Scientist: The target is shikimate kinase from Bacteroidota: MNIYLLGYMGSGKTTVGKKLSRAMGCDFVDLDQQIESRIGQSIADFFSEKGEDEFRKIEREELQQTFQMKSMIVSLGGGTPCFFDNLEEINKNGKSVYLKLSATSLALRLQNAKTSRPIIQGLTDGELFEFVQQQLGEREQFYNRAHVIIKGESLEIKELVQLLEN

The starting minibinder is: MKPIVLYNIKSKDEKKSVATFFVVVEDDKGERRTYTGKVDIELPPDIKNYKDERDEAEKEMYKKFKKDFPEAAKYVKEEDFKGGEEMPIY

The two are predicted to dock like this:
């Protein structure tokens, strides 16, 4: 059975995914990295050049390729579950885990990473919180349909392993 | 300061898009305010690439901004949307 990690940017999906794969003795894949390998450029550059529609089509194709795999931990992009029937297909083909953080926690994590995210460099802490709160509010309707919802601020990998193995 | 413009363009179907914008404006007293909005876009049939779609969306977002937030209109120009950044929330 494959495990799919959902969450907003800054939720720690890739870090949790790598730790989880080690603890469970299975393989890990970062869907964004698979997409970048396929398109031969950064997602940001592709998005600016070709737009979201073309990106979401490629993203869907790459997601669907993971359904043929077994015993994989898959870290999804923040938007992956929000498009097409992706969430329904994820839930049919594996177990979904929403790494839930508050808008406050996410904004703090993104604030500490401002230099790696040019889009947020000009925002004050309050503006960043408003931005995160609005976007999370739009996306959480999809994330909340995950099989497992777990609080990311206090996550213990051993507890997550026990939850997923039972 | 120069307004901060962040936006996202999402396709609804072959000829329609939705643009969502997040705009920070600083008034003459240095007070910063945020404005958000959403606009439905009917794409001209001759648009063939994303650059043209983005250019059209930027125009439509600016029109929507002025209509919905007239109190902020004097601080923002169409070129502020042309110089805006896409929200790369992928």
């Amino acid at each position: 059975m494959n495990i799919y990690l959902l969450g907003y940017m800054g939720s720690g999906k890739t870090t949790v995914g790598k730790k989880l794969s080690r603890a469970m003795g299975c393989d890990f894949v970062d869907l964004d990295q698979q997409i970048e390998s396929r398109i031969g450029q950064s997602i940001a550059d592709f998005f600016s050049e070709k737009g979201e529609d073309e990106f979401r089509k490629i993203e869907r194709e790459e997601l669907q390729q993971t359904f043929q795999m077994k015993s994989m931990i898959v870290s999804l992009g923040g938007g992956t579950p929000c498009f097409f029937d992706n969430l329904e297909e994820i839930n049919k083909n594996g177990k979904s885990v929403y790494l839930k953080l508050s808008a406050t926690s996410l904004a703090l994590r993104l604030q500490n990473a401002k230099t790696s995210r040019p889009i947020i460099q000009g925002l004050t802490d309050g503006e960043l919180f408003e931005f995160v709160q609005q976007q999370l509010g739009e996306r959480e309707q999809f994330y909340n349909r995950a099989h497992v919802i777990i609080k990311g601020e206090s996550l213990e990998i051993k507890e997550l392993v026990q939850l997923l193995e039972n | 300061m120069k307004p901060i413009v962040l936006y996202n363009i999402k396709s609804k179907d072959e000829k329609k898009s939705v643009a969502t914008f997040f705009v920070v404006v600083e008034d003459d007293k240095g007070e910063r305010r945020t404005y958000t909005g959403k606009v439905d876009i009917e794409l001209p049939p001759d648009i063939k690439n994303y650059k043209d779609e983005r250019d059209e969306a930027e125009k439509e977002m600016y029109k929507k901004f002025k209509k919905d937030f007239p109190e902020a209109a004097k601080y923002v120009k169409e070129e502020d949307f042309k110089g805006g950044e896409e929200m790369p929330i992928y």

Colleague: All structures and binding outcomes here are computational predictions, not assay results.

Scientist: Will the target be bound less tightly after the binder mutations p.Lys10Pro, p.Val24Leu and p.Glu85Leu?

Colleague: Yes, less tightly, the predictions say. Originally, strand residues Lys10 and Val24 touch target Phe83 and Glu127 respectively, while loop residue Glu85 grazes target Pro118 and Ile119. The variant has no reliable placement, perhaps because proline disrupts the strand. The start remains the working design.

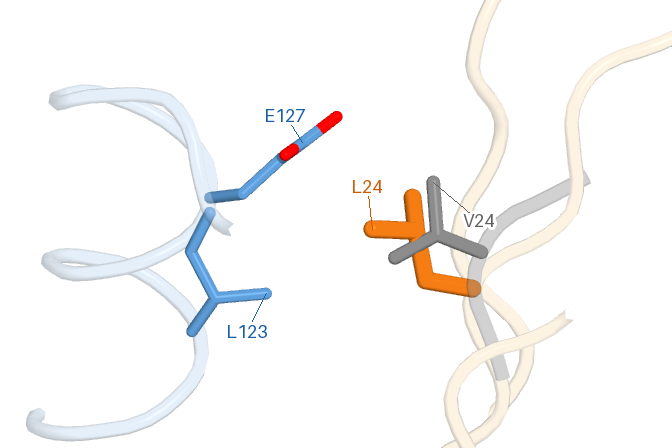
p.Val24Leu near target Leu123 and Glu127, with the old side chain gray, the new orange and target residues blue. Each close-up shows one of several predicted models, with close polar atoms joined by dashes; the text counts only contacts that most of the models share.

Scientist: True or false: p.Asn8Arg with p.Thr34Val changes binding very little.

Colleague: False; predicted binding improves, and both carry forward. In the first strand, Asn8 only brushes the target, whereas the longer, positive Arg8 forms salt bridges with target Glu52 and Glu138. In the third, Val34 touches target Glu130 without threonine's hydrogen bond. Charge pairing may explain the gain, though neither mutation is isolated.

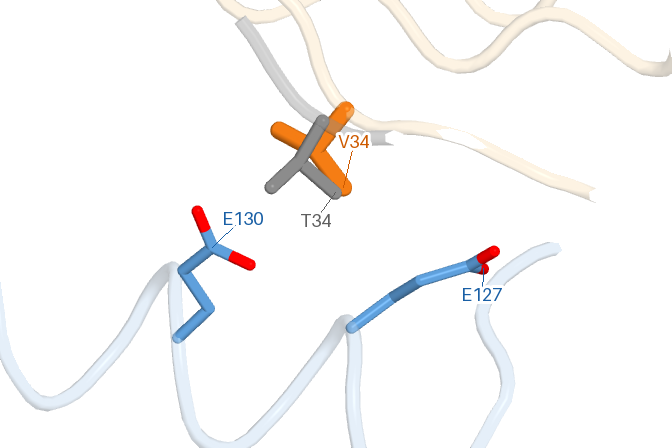
p.Thr34Val beside target Glu127 and Glu130.

Scientist: True or false: p.Leu6Tyr with p.Pro88Phe would cost the binder some binding.

Colleague: True, much predicted binding is lost, so neither stays. Strand residue Leu6 and loop residue Pro88 both rest against target Ile119 and Phe131. With aromatics there, no dependable complex emerges, suggesting this hydrophobic patch tolerates little reshaping.

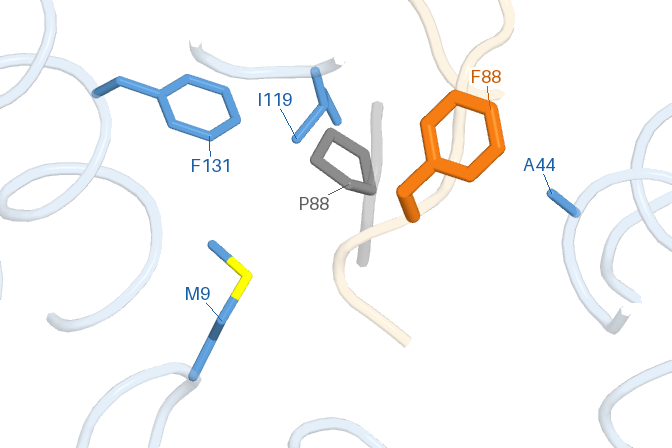
p.Pro88Phe with target Met9, Ala44, Ile119 and Phe131.

Scientist: With p.Lys10Arg and p.Ile89Asp, is binding tightened or loosened?

Colleague: Tightened, by the look of the predictions; both join the working design. Arg10 turns lysine's glancing contacts into a salt bridge with target Glu52 and packing against Phe83, while binder Arg8 loses its Glu52 bridge. In the terminal loop, Asp89 trades isoleucine's contact with target Phe47 for Tyr8 and Met9, hydrogen-bonding to the Met9 backbone and pairing with Arg139. Both new side chains plausibly suit the nearby charges.

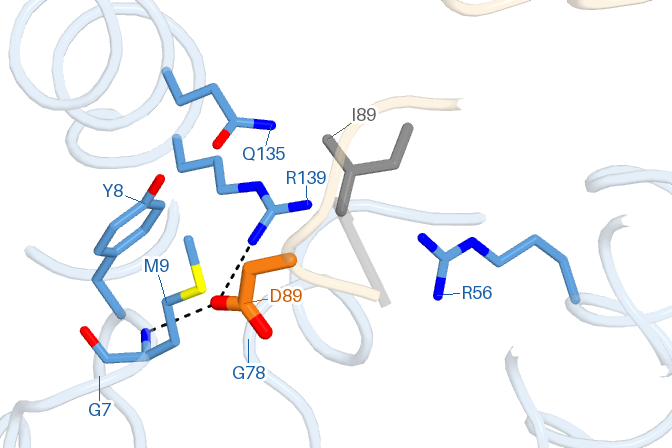
p.Ile89Asp among target Tyr8, Met9, Arg56 and Arg139.

Scientist: Will the target be bound less tightly after p.Arg32Lys and p.Asp89Leu?

Colleague: Yes, far less tightly in the prediction, and both are dropped. Third-strand Arg32 hydrogen-bonds to the target's Gly122 backbone, touches Thr124 and pairs with Glu127. Lysine is shorter, and leucine cannot reproduce Asp89's polar side-chain bonds. Either could matter, but the variant's placement is too uncertain to say.

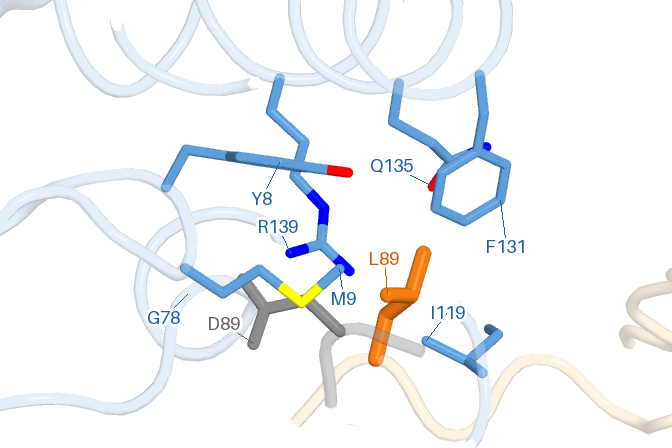
p.Asp89Leu near target Tyr8, Met9, Gln135 and Arg139.

Scientist: True or false: p.Ile9Leu, p.Glu58Lys and p.Glu86Pro together change binding very little.

Colleague: False; modelled binding improves, and all are kept. Strand position 9 still skims target Glu52, and helix position 58 makes no lasting contact either way. Pro86 settles against target Phe47, which glutamate only grazed. Proline may suit that aromatic surface and stiffen the loop, though credit is shared. Binder Arg8 and Asp89 also gain hydrogen bonds to target Gln135 and Tyr8 respectively.

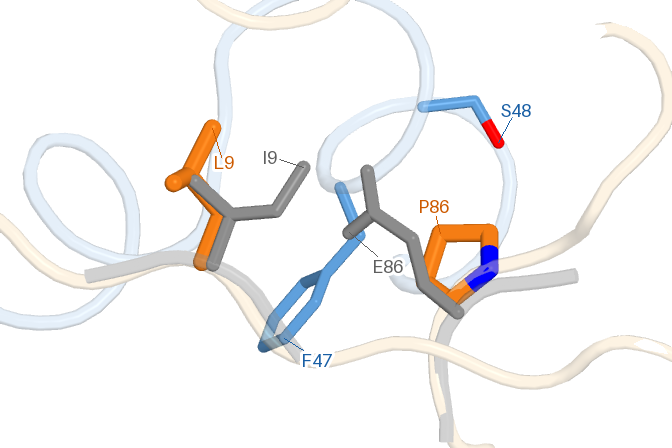
p.Glu86Pro and p.Ile9Leu, with target Phe47 and Ser48.

Scientist: True or false: p.Leu6Ile with p.Pro86Ile would cost some binding.

Colleague: True, the computed loss is large, so the working design stands. Ile6 still meets target Ile119 and Phe131, and Ile86 still meets Phe47. Binder Arg8 loses its bond to target Gln135 and both Arg8 and Arg10 shift salt bridges, but contacts hardly explain such a drop.

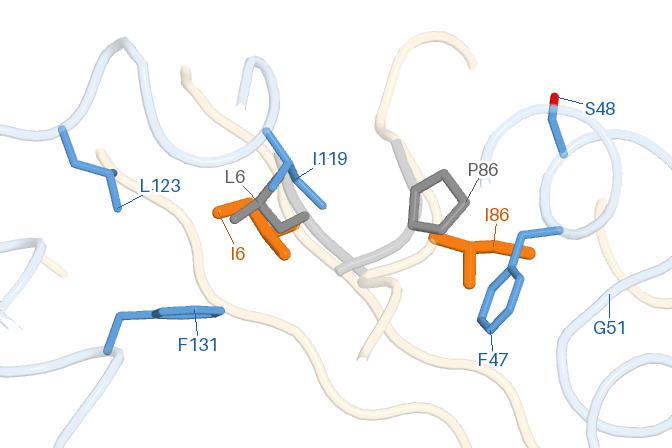
p.Leu6Ile and p.Pro86Ile with target Phe47, Ile119 and Phe131.

Scientist: With p.Leu6Gln, p.Leu9Phe and p.Arg32Gln, is binding tightened or loosened?

Colleague: Greatly loosened, going by the predictions; none is kept. No credible arrangement appears. Gln6 replaces leucine's hydrophobic contact with a polar group, Phe9 enlarges a peripheral residue, and neutral Gln32 cannot form a salt bridge with target Glu127. Any could contribute.

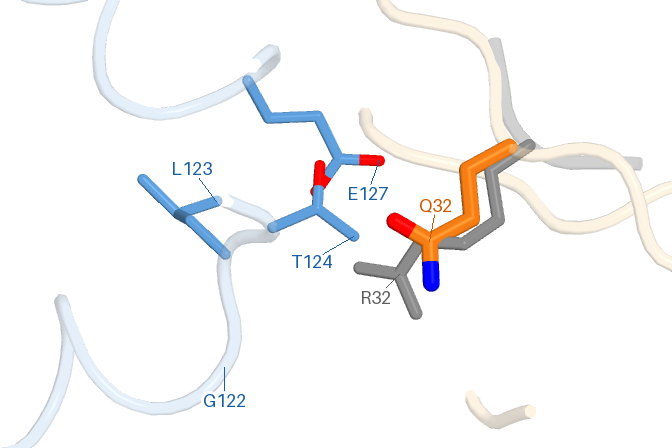
p.Arg32Gln laid onto the earlier design's pose, near target Gly122, Thr124 and Glu127.

Scientist: Will the target be bound less tightly after p.Ser11Thr and p.Arg32Leu?

Colleague: Yes, far less tightly, as modelled, and both are discarded. In the first strand, Thr11 preserves serine's hydrogen bonds to target Asp53. Leu32 touches target Thr124 and Glu127 but loses arginine's polar bonds, which seems the likelier cause.

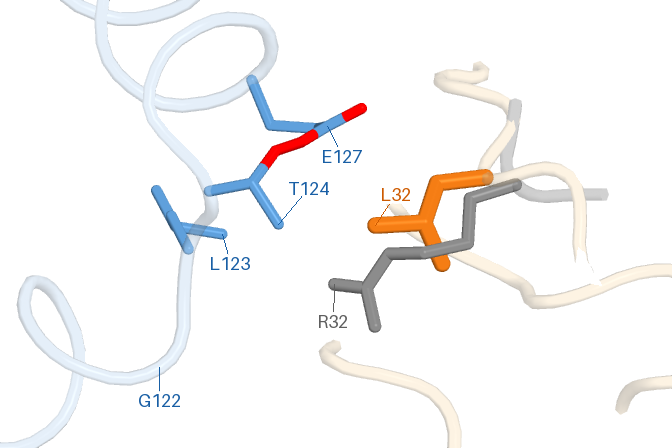
p.Arg32Leu beside target Gly122, Thr124 and Glu127.

Scientist: True or false: p.Ile4Leu with p.Arg54Lys changes binding very little.

Colleague: False; predicted binding deteriorates, so neither stays. Strand residue Leu4 keeps target Leu123 but exchanges Gly122 for Ile119. Helix residue Lys54 retains arginine's hydrogen bond to the target's Ser48 backbone. Binder Arg8 loses its bridge to target Glu138, hinting at a subtly altered fit.

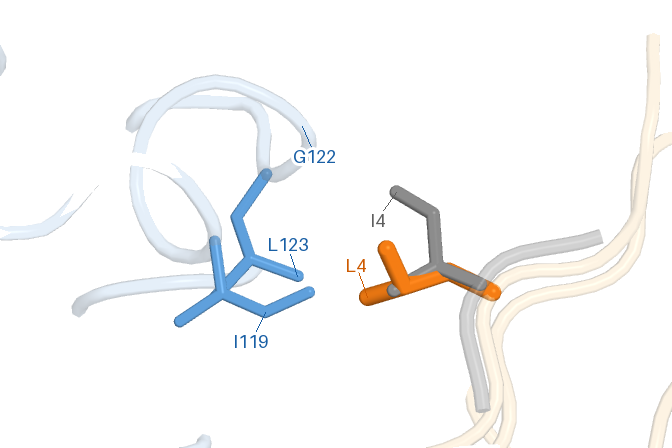
p.Ile4Leu with target Ile119, Gly122 and Leu123.

Scientist: True or false: p.Arg8Lys with p.Tyr50Lys would cost some binding.

Colleague: True, a great deal in the prediction, and both are dropped. Lys8 retains the bonds to target Gln135 and Glu138. However, helix residue Tyr50 lies against target Glu49, Lys50 and Gly51, whereas its replacement scarcely reaches the surface. Losing that flat ring may matter; binder Asp89 also loses its bond to target Tyr8.

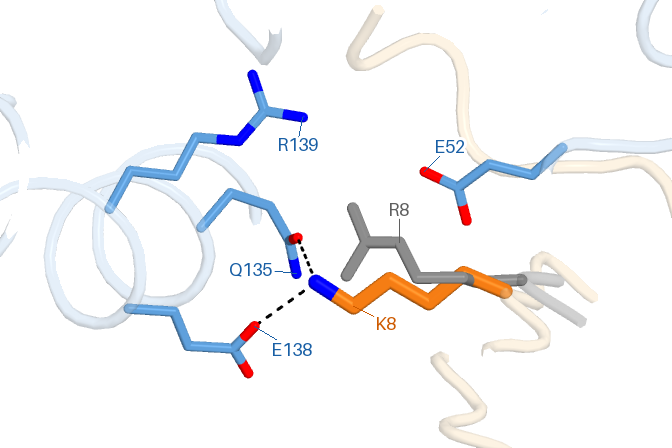
p.Arg8Lys among target Glu52, Gln135, Glu138 and Arg139.

Scientist: With p.Tyr50Phe and p.Pro88Val, is binding tightened or loosened?

Colleague: Loosened, the predictions suggest, leaving the working design unchanged. Phe50 keeps tyrosine's contacts. Val88 moves to target Ala44 and Phe47, abandoning proline's backbone bond to Arg117 and its contacts with Ile119, Ile120 and Phe131. Binder Pro86 also leaves target Phe47, so a rearranged loop may be responsible.

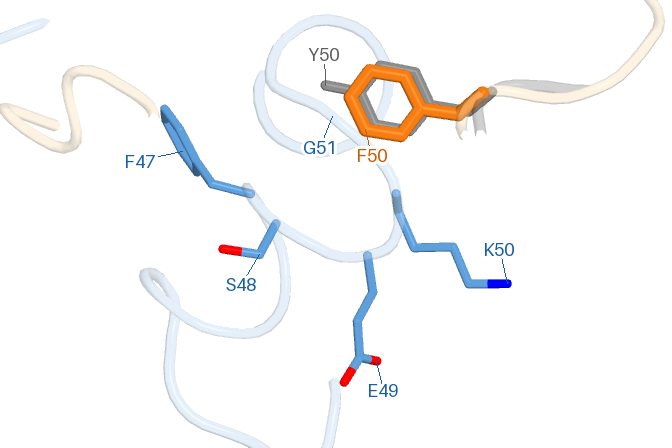
p.Tyr50Phe beside target Glu49, Lys50 and Gly51.

Scientist: Will the target be bound less tightly after p.Arg32His and p.Glu85Lys?

Colleague: No, about equally tightly by prediction, and neither is adopted. His32 loses target Gly122 and Thr124 but hydrogen-bonds to Glu127, which may suffice in place of arginine's salt bridge. Lys85 gives up only a faint contact with target Ile119.

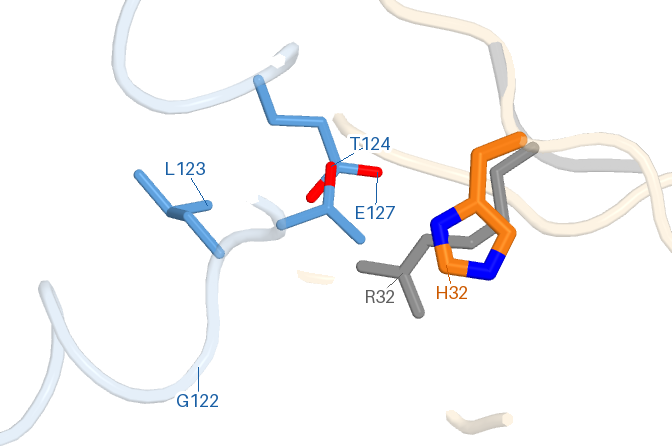
p.Arg32His near target Gly122, Thr124 and Glu127.

Scientist: True or false: p.Arg32Leu, p.Thr36Ser and p.Asp89Met together change binding very little.

Colleague: False; computed binding deteriorates sharply, and none stays. The complex cannot be placed with confidence. Strand residue Thr36 only grazes target Gln134, so suspicion falls on Leu32 and Met89, whose side chains cannot hydrogen-bond as before to target Gly122 and Tyr8 respectively.

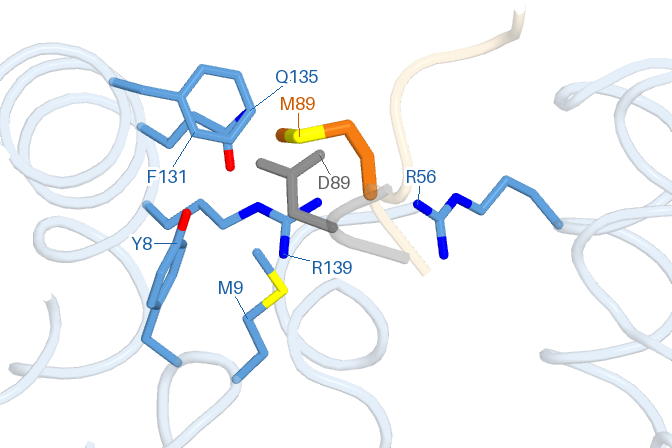
p.Asp89Met among target Tyr8, Met9, Phe131 and Arg139.

Scientist: True or false: p.Arg33Gln with p.Glu71Lys would cost some binding.

Colleague: False; it gains predicted binding, and both are kept. Neither third-strand position 33 nor second-helix position 71 holds a lasting target contact before or after, so contacts do not explain the gain.

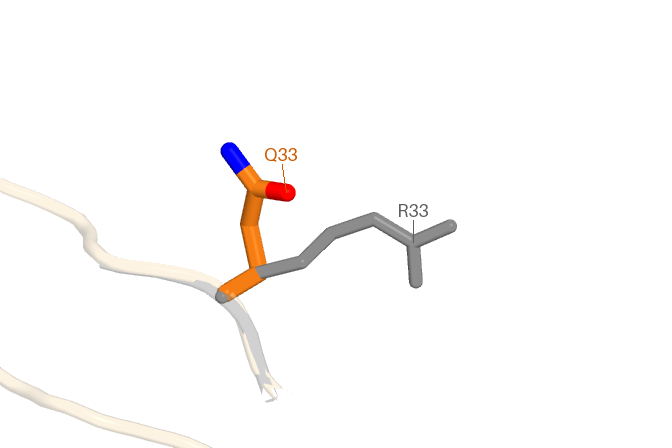
p.Arg33Gln, with no target residue close enough to draw.

Scientist: Which design is best overall?

Colleague: This last one, with a confidently modelled interface and far better predicted binding than the start: MKPIVLYRLRSKDEKKSVATFFVVVEDDKGERQVYTGKVDIELPPDIKNYKDERDEAKKEMYKKFKKDFPKAAKYVKEEDFKGGEPMPDY

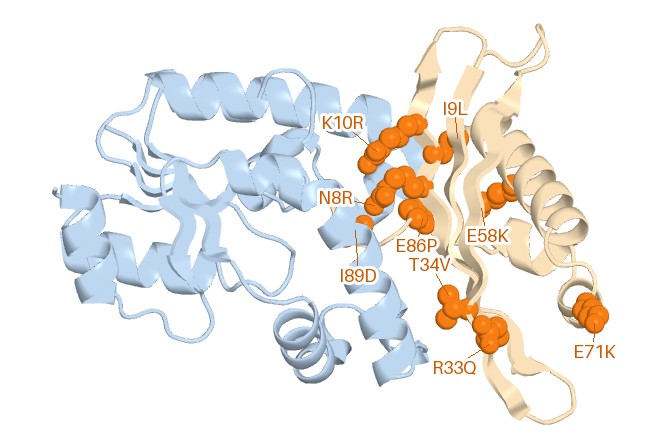
The final complex, with the target pale blue, the binder pale orange and side chains differing from the start as orange spheres.

Scientist: What does this target want from a binder?

Colleague: The predictions favor closely fitted nonpolar side chains: binder Leu6 and Pro88 against target Ile119 and Phe131, Ile4 against Leu123, and Pro86 against Phe47. They also favor an aromatic ring at binder position 50, over target Glu49 to Gly51. Binder Phe22 and Tyr90, never varied, cover target Phe131 and Phe47 respectively.

Among polar contacts, they favor binder Arg8 and Arg10 near target Gln135 and Glu52, Asp89 by target Tyr8 and Arg139, and arginine, or possibly histidine, at position 32 to bond with target Glu127.

They disfavor reshaping binder positions 6 and 88, removing the ring at 50, or placing hydrophobic side chains at 32 and 89. Because mutations always come in groups, each single-position preference remains an inference.